Biochemist: The surface this antibody Fv covers is a largely helical patch on a bacterial regulatory protein of the MerR helix-turn-helix family. I number sequentially along each chain, with HC for heavy and LC for light.

The target: MSTMQTELIIVSEYCQKCHIEPSFIEMLEEGGLINVRTEAGKHYLLVSELPNVERYSRMYYDLSINMEGIDAIHHMLERMDDMRREITSLRKQLLLFREREIEEADW

The starting Fv: VH: QVQLQQSGPELVRPGASVKMSCKASGYTFTRNFIHWVKQRPGQALEWIGMININNGGTTLNQKFRGKATLNVDKSSNTAYMQLSSLTSEDSAVYYCARLFFSDGYWGQGTTLTVSS VL: DIQMTQSPASLSASVGETVTITCRASENIKDYLTWYQQKQGKSPQLLVYNADNLAEGVPSRFSGSGSGTQFSLKINSLQPEDFGGYFCQHMYKLPYTFGGGTKLEVK

Predicted complex (target, then binder):
Amino acid sequence: MSTMQTELIIVSEYCQKCHIEPSFIEMLEEGGLINVRTEAGKHYLLVSELPNVERYSRMYYDLSINMEGIDAIHHMLERMDDMRREITSLRKQLLLFREREIEEADW
Amino acid sequence: QVQLQQSGPELVRPGASVKMSCKASGYTFTRNFIHWVKQRPGQALEWIGMININNGGTTLNQKFRGKATLNVDKSSNTAYMQLSSLTSEDSAVYYCARLFFSDGYWGQGTTLTVSS
Amino acid sequence: DIQMTQSPASLSASVGETVTITCRASENIKDYLTWYQQKQGKSPQLLVYNADNLAEGVPSRFSGSGSGTQFSLKINSLQPEDFGGYFCQHMYKLPYTFGGGTKLEVK
């Protein structure tokens, strides 16, 4: 099956195969943690959302973390990702600054 | 096949507590919930709550908070429900069930009679 | 909580007739509706899940339909074993509420 960034899967089929209650998907959507699309009366998940759904499902089903806990963890992970991106950006700026200093010195 | 075997009928006095069991047998998924349902004649069935039989994670209907407590013994694959401060309104048939898509398996029911 | 309104509460019919039972949800529950049959003194038995999927072993004379807030269970050509109780339950959000039930009696 070819993979596209907008590829969709039917929510009920995914839930049944992965042993996830549809009510859990609805709780994730209400909490703003995933997006569910409705087209022609059917409900879909973007294939790009599935890694997040699986992560949240492990928290909920395997670790008994409630939705409030999942939301808090989500915010913490977003903060960590923001910090990692800032560190990467600052490192790139430092490398560019050092390249300018070396070029001027060699001159 | 999944089978749910519930404990036998209970006759108790008002104000007491009762504990009933639901033993699950057959194939068990890691994400296996046991649901509890109350049935009184002339009334709609009421969903009490559910419990994850593998780790004890519990969700209760707010209506039953303070009335019902759900527990599990993973080693025996048995779910338990305790009802406290019993009144005549608690007289009913109580079912445990596996309610997941095509998995509509129900126990035989436990009849609870609360008599003064 | 999502209210499930089931009608009719009581229905008399003869063997060979076709009957329809309905459930209305107080809000959109997508297709997460389940139908059960319950004979007097017995445990409920699954008939239909996700509005229109027949459970294993259920005769094809049973069919479910609907989505959103309006759902129907249709029984074609009633057989003697079809008389008894019927009720719906939604599986959309917690708590999972039930319809008030329909008693199907032989005329």

Structural biologist: The patch centers on the target's H19–E21 loop and its flanking helices, with Y61 on the HC side and H43 on the LC side. All structures and outcomes here are model predictions, untested by experiment. Each variant is compared with the template, the best design so far.

Biochemist: What happens with HC R31→K, HC F101→N and LC K93→R? R31 hydrogen-bonds to the target's C18 backbone and S57, lies against H19 and Y61, and pairs with E54. F101 covers target S12, C15, Q16 and P22, while K93 pairs with E30.

Structural biologist: Predicted binding is much weaker, and no reliable pose emerges. Both positive charges survive, but lysine has fewer hydrogen-bonding options than arginine, and asparagine lacks phenylalanine's broad nonpolar face. Any of the three could contribute.

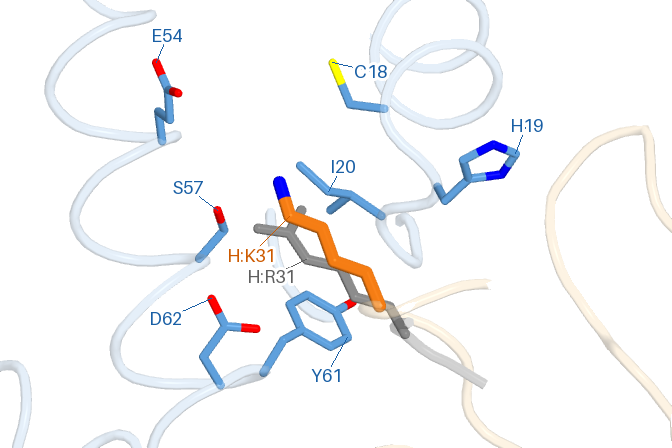
HC R31→K near target C18, H19, E54, S57 and Y61, with the old side chain gray, the new one orange and target residues blue. Throughout, dashed lines are the polar contacts of just the one model drawn; the description keeps to bonds found in a majority of the models.

Biochemist: And HC R31→S, N55→D and F100→W? Besides R31's network, these involve N55's hydrogen bonds to the target's Y61 backbone and S64, and F100's contacts with Q16 and H19 through E21.

Structural biologist: The variant ranks lower. In a shifted pose, W100 hydrogen-bonds to the target backbone at C15 and Q16, but S31 only grazes H19 and D55 has no stable partner. The new bonds probably cannot repay the losses around Y61.

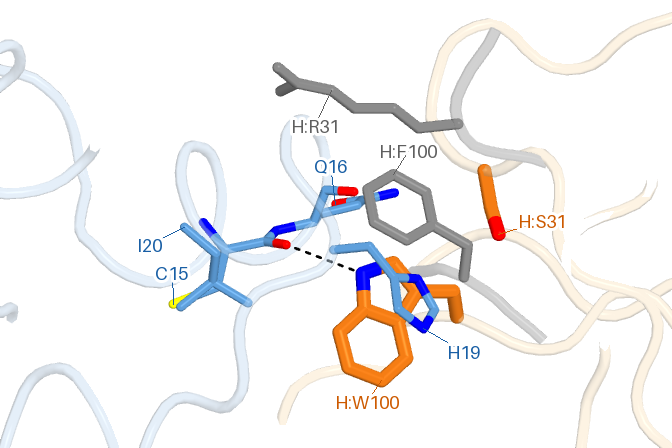
HC F100→W and R31→S near target C15, Q16, H19 and I20, with the old binder overlaid on the new pose.

Biochemist: What about HC F29→I with LC Y32→V and K93→D? F29 rests on target H19, Y32 on P22 and E26, and K93 pairs with E30.

Structural biologist: These are expected to hurt badly, and the Fv cannot be placed with confidence. Two rings disappear, and an aspartate near the target's glutamates could be repelled.

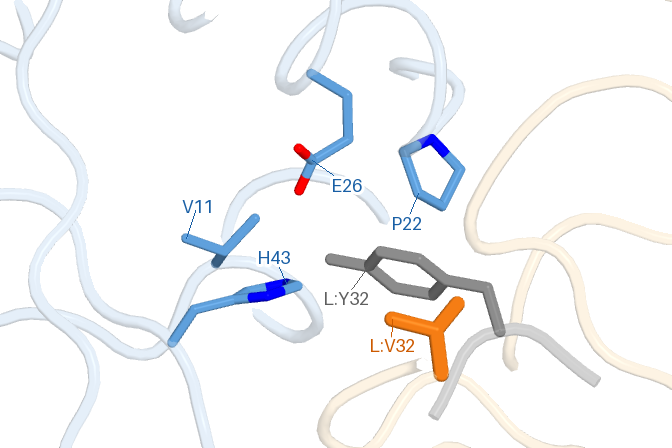
LC Y32→V near target V11, P22, E26 and H43.

Biochemist: Take HC N55→L with LC N50→T and Y96→G. N55 bonds to target Y61 and S64, N50 brushes S12, and Y96 lies against S23 and hydrogen-bonds to it.

Structural biologist: The variant ranks far lower, with no dependable pose. Neither leucine nor glycine offers a side-chain hydrogen bond, and glycine may leave a cavity.

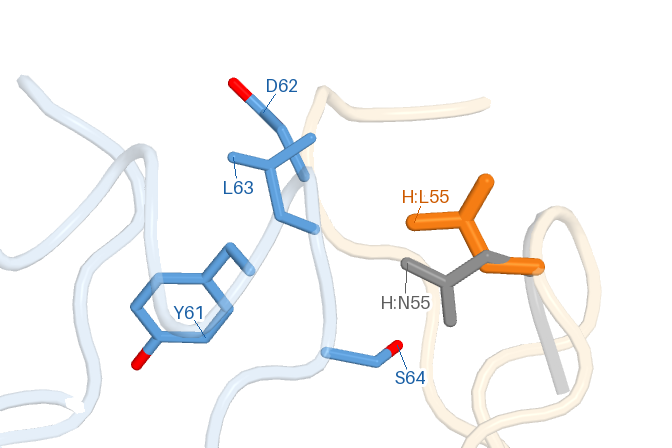
HC N55→L near target Y61 through S64, with the variant overlaid on the earlier pose.

Biochemist: How do HC F33→Y, R98→F and F100→L fare? F33 sits against target E21 and Y61, R98 has no lasting contact, and F100 spans the H19 loop.

Structural biologist: The modelled interface deteriorates. The Fv shifts, leaving Y33 on target H19, L100 on Q16 alone and F98 still without a partner. Leucine seems to cover the loop poorly, and several contacts with Y61 go too.

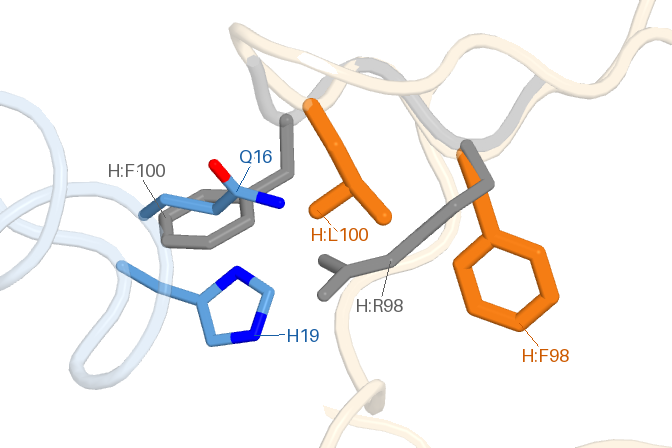
HC F100→L and R98→F with target Q16 and H19, the old binder overlaid on the new pose.

Biochemist: Consider HC N52→L, HC F101→L and LC K93→S. N52 bonds to the target's Y61 backbone, F101 lies between S12 and P22, and K93 pairs with E30.

Structural biologist: The combination is predicted to impair binding severely, and the pose is uncertain. It gives up a hydrogen bond, a ring and a salt bridge at once, so blame cannot be assigned.

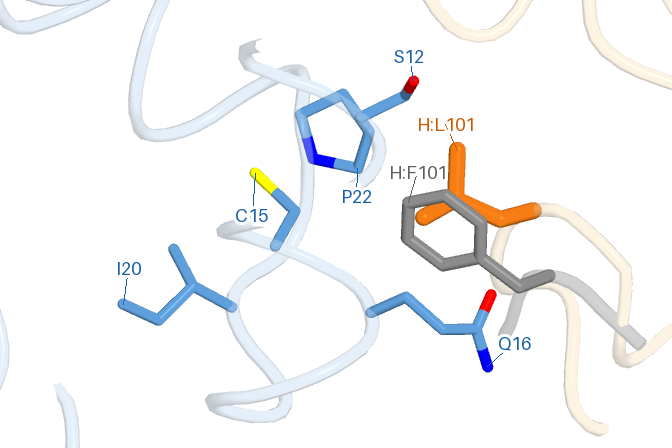
HC F101→L near target S12, C15, Q16 and P22.

Biochemist: What if HC N52→L comes with HC F33→H and LC D31→N? N52 has that backbone bond, F33 touches target E21 and Y61, and D31 has no regular partner.

Structural biologist: Predicted binding is stronger, and all three enter the template. H33 keeps both contacts and adds a hydrogen bond to target E21, while L52 leans on Y61. LC N31 stays out of contact, and LC Y32 loses E26. A polar ring plausibly suits the carboxylate, and leucine the tyrosine, though neither is tested alone.

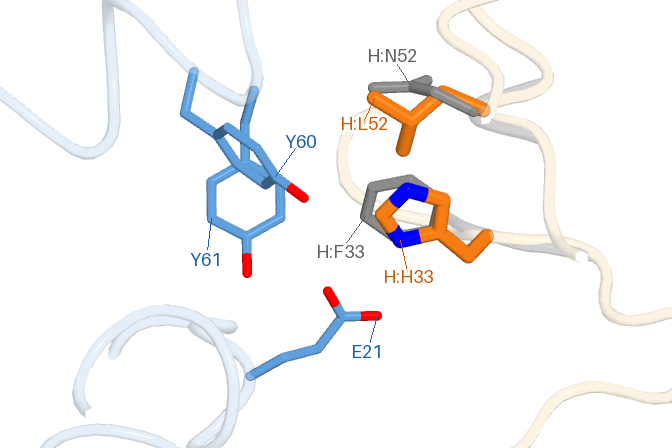
HC F33→H and N52→L near target E21, Y60 and Y61.

Biochemist: On that template, what of HC H35→F, F100→R and F101→T? H35 just reaches target E21, and the two CDR-H3 phenylalanines cover much of S12 through P22.

Structural biologist: This variant ranks much lower and yields no trustworthy pose. Replacing both central rings with polar side chains probably strips away much of the interface's nonpolar packing.

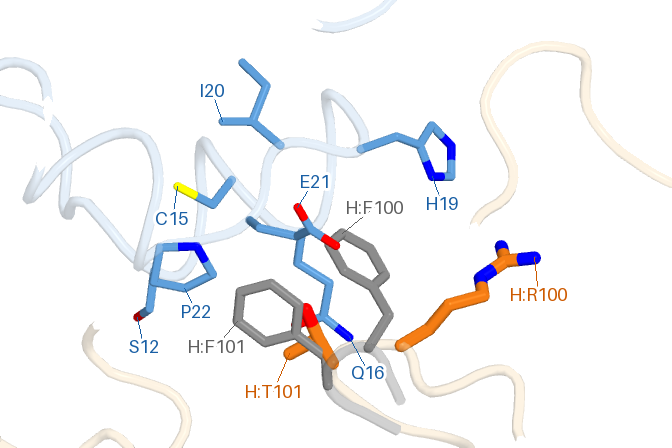
HC F100→R and F101→T near target S12 through P22, with the variant overlaid on the earlier pose.

Biochemist: And HC F100→Y with LC Y32→P and Y96→M? The old residues meet the target's H19 loop, P22 and S23, respectively.

Structural biologist: Predicted binding is far weaker, without a settled pose. Proline could distort CDR-L1, and methionine cannot replace the hydroxyl bond to S23, so this says little about tyrosine at HC 100.

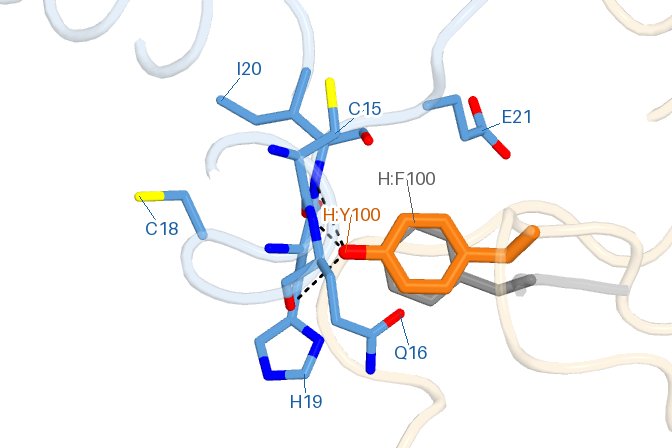
HC F100→Y near target Q16, H19, I20 and E21.

Biochemist: Suppose we combine HC H33→F, HC N55→T and LC Y96→W. H33 hydrogen-bonds to target E21, N55 to Y61 and S64, and Y96 to S23.

Structural biologist: The modelled interface deteriorates sharply. F33 contacts target E21, Y60 and Y61, but T55 and W96 only skim the surface. All three positions lose their hydrogen bonds, which nonpolar contact apparently cannot make up for.

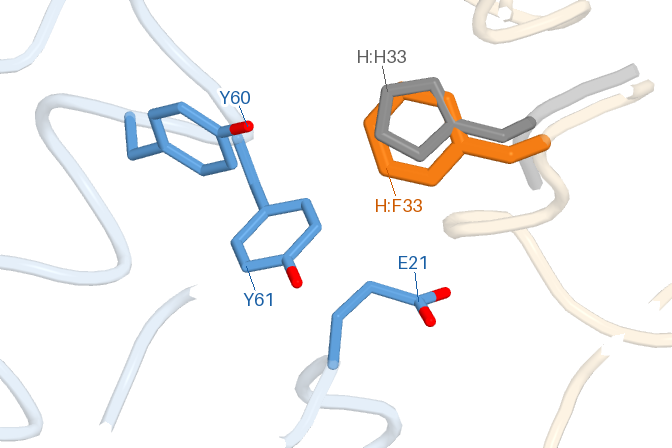
HC H33→F near target E21, Y60 and Y61.

Biochemist: How about HC F101→I with LC K30→H and Y32→F? F101 covers target S12, C15, Q16 and P22. K30 touches H43 and forms salt bridges with E26 and E29, and Y32 rests on P22.

Structural biologist: Together they are expected to hurt. I101 loses target S12, H30 trades the salt bridges for contacts with T38 and H43, and F32 spreads to V11, S12 and H43. The smaller side chain at HC 101 or the lost charge may outweigh that spread.

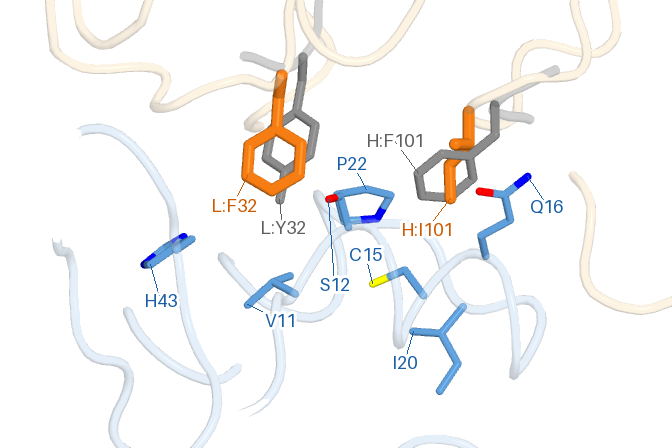
HC F101→I and LC Y32→F near target V11, S12, C15, Q16, P22 and H43.

Biochemist: Then HC N55→K, HC F101→R and LC L94→D? N55 bonds to target Y61 and S64, F101 fills its site beside P22, and L94 makes no consistent contact.

Structural biologist: The variant ranks far lower, and its placement is unresolved. Three new charges arrive, and arginine may be ill suited to the uncharged surface around target C15 and P22.

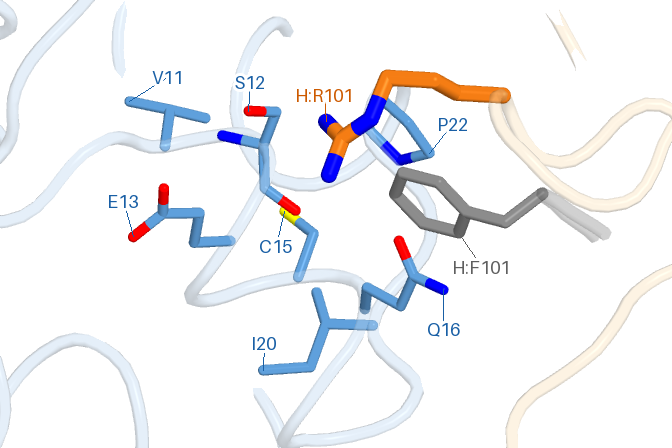
HC F101→R near target S12, C15, Q16 and P22.

Biochemist: What do HC R31→H, HC F101→W and LC K30→Y do? R31 bonds to target C18 and S57, F101 covers S12, C15, Q16 and P22, and K30 pairs with E26 and E29.

Structural biologist: They are predicted to impair binding. W101 keeps the same partners, and Y30 reaches target T38, G41 and H43. H31 bonds to D62 but gives up C18, H19 and S57, and LC K93 loses its salt bridge. Histidine may be too short to do arginine's job.

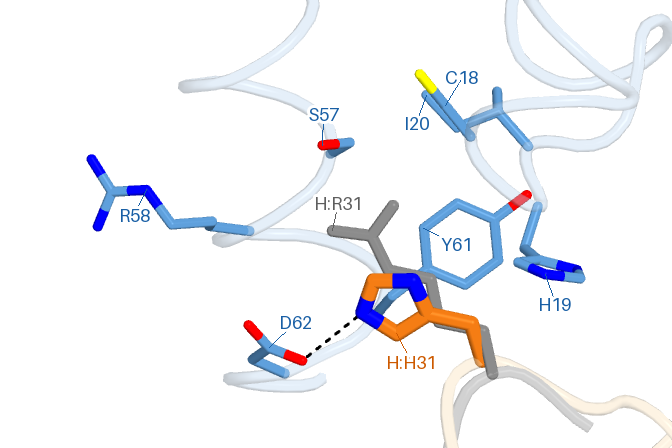
HC R31→H near target C18, H19, S57, Y61 and D62.

Biochemist: And HC R31→K, F101→V and S102→A? R31 and F101 have the contacts just described, while S102 brushes target Q16.

Structural biologist: Predicted binding is much weaker. K31 retains only target Y61, V101 only P22, and A102 remains marginal. Positive charge alone seems insufficient at HC 31, and valine is probably too small for the site at 101.

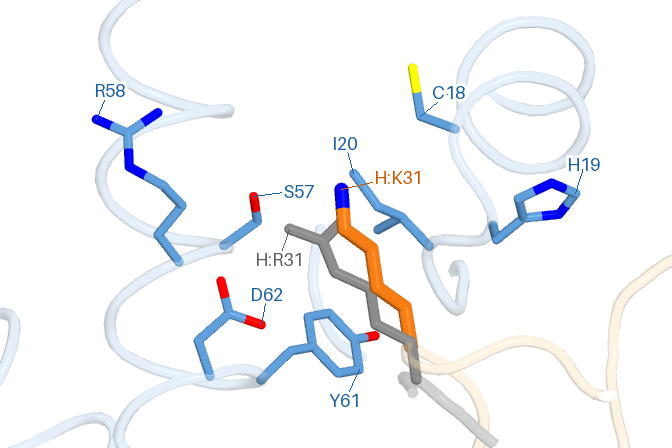
HC R31→K near target C18, H19, S57 and Y61.

Biochemist: What about LC K30→Y, N50→S and L94→I? K30 touches target H43 and pairs with E26 and E29, N50 grazes S12, and L94 has no steady partner.

Structural biologist: The modelled interface improves, and all three join the template. Y30 hydrogen-bonds to target T38 and lies against K42 and H43, S50 makes no stable contact, and I94 just reaches S23. The ring's fit on these strands may outweigh the lost salt bridges, including LC K93's, and the lost hydrogen bonds from LC Y92 to E26 and HC N55 to S64. Tyrosine's earlier appearance in a lower-ranked variant came with substitutions at HC 31 and 101, so context seems to matter.

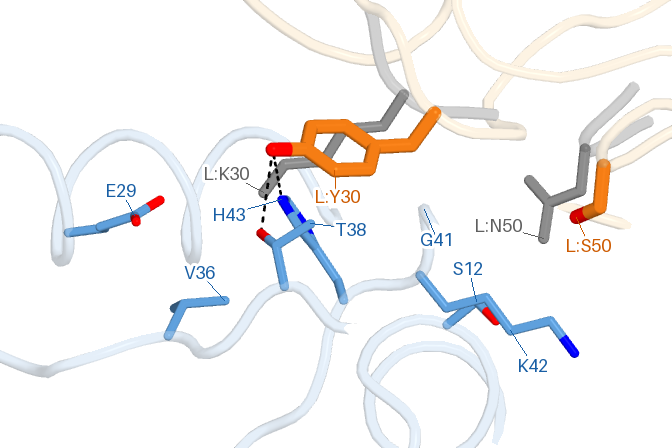
LC K30→Y and N50→S near target S12, E29, T38, K42 and H43.

Biochemist: From there, how do HC N54→D, HC R98→S and LC Y96→H compare? N54 now bonds to the target's Y61 backbone, R98 has no regular contact, and Y96 bonds to S23.

Structural biologist: Predicted binding is essentially unchanged, so the template stays. D54 and S98 have no steady partners, and H96 hardly meets target S23, though LC I94 now rests on it. The contacts do not explain why losing two hydrogen bonds costs so little.

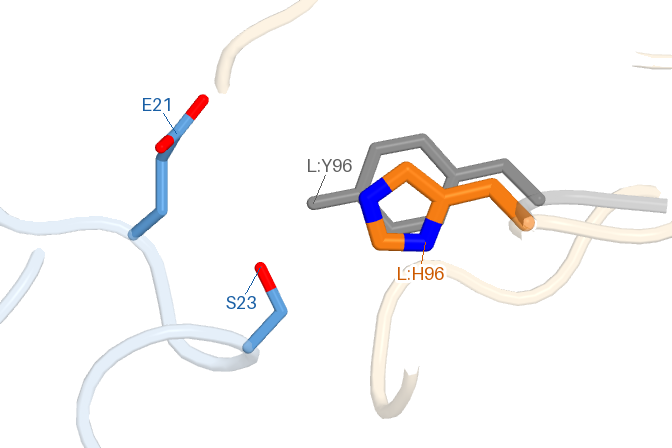
LC Y96→H near target E21 and S23.

Biochemist: And HC H33→R, HC F100→K and LC Y96→T? H33 bonds to target E21, F100 lies across the H19 loop, and Y96 bonds to S23.

Structural biologist: These are expected to hurt greatly, and no convincing pose forms. Positive charges might seem to suit E21, but flexible chains probably cannot reproduce the fit of the rings they replace.

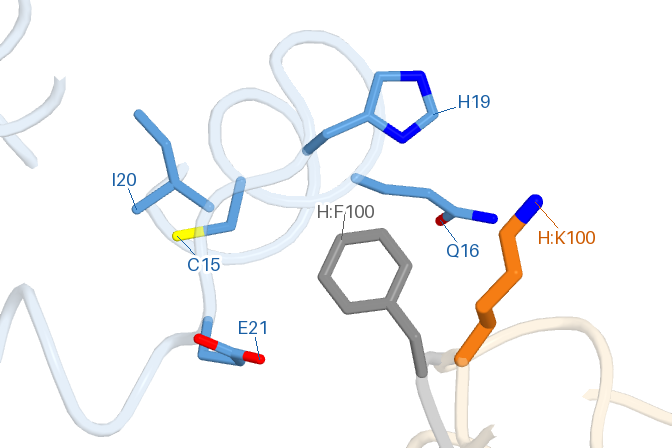
HC F100→K near target Q16, H19, I20 and E21, with the variant overlaid on the earlier pose.

Biochemist: Which design is best overall?

Structural biologist: The one carrying HC F33→H and N52→L with LC K30→Y, D31→N, N50→S and L94→I. It ranks far higher than the start, though its predicted interface is only moderately confident.

Its sequences: VH: QVQLQQSGPELVRPGASVKMSCKASGYTFTRNHIHWVKQRPGQALEWIGMILINNGGTTLNQKFRGKATLNVDKSSNTAYMQLSSLTSEDSAVYYCARLFFSDGYWGQGTTLTVSS VL: DIQMTQSPASLSASVGETVTITCRASENIYNYLTWYQQKQGKSPQLLVYSADNLAEGVPSRFSGSGSGTQFSLKINSLQPEDFGGYFCQHMYKIPYTFGGGTKLEVK

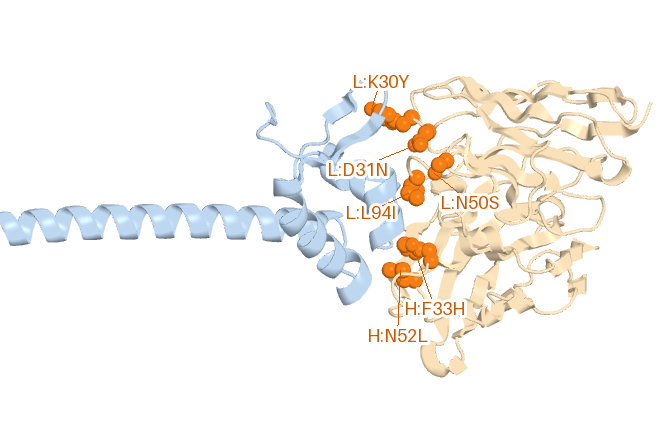
The final complex, with the target pale blue, the binder pale orange and side chains that differ from the start as orange spheres.

Biochemist: So what does this target want from a binder?

Structural biologist: The predictions favor phenylalanines at HC 100 and 101, covering the target's H19 loop and adjoining helices, and arginine at HC 31, reaching C18, S57 and, in the final model, D62. Around that core, they favor histidine at HC 33 for target E21, leucine at HC 52 against Y61, and asparagine at HC 55 for the Y61 backbone. On the LC, they favor tyrosine at 30 against target T38, K42 and H43, and a ring at 32 over P22. Tyrosine at 96 suits S23, though histidine appears tolerated.

They argue against small or charged replacements for the central phenylalanines, shortening HC R31, and giving up several hydrogen bonds for nonpolar contact alone. Because substitutions always came in threes, each preference remains an inference.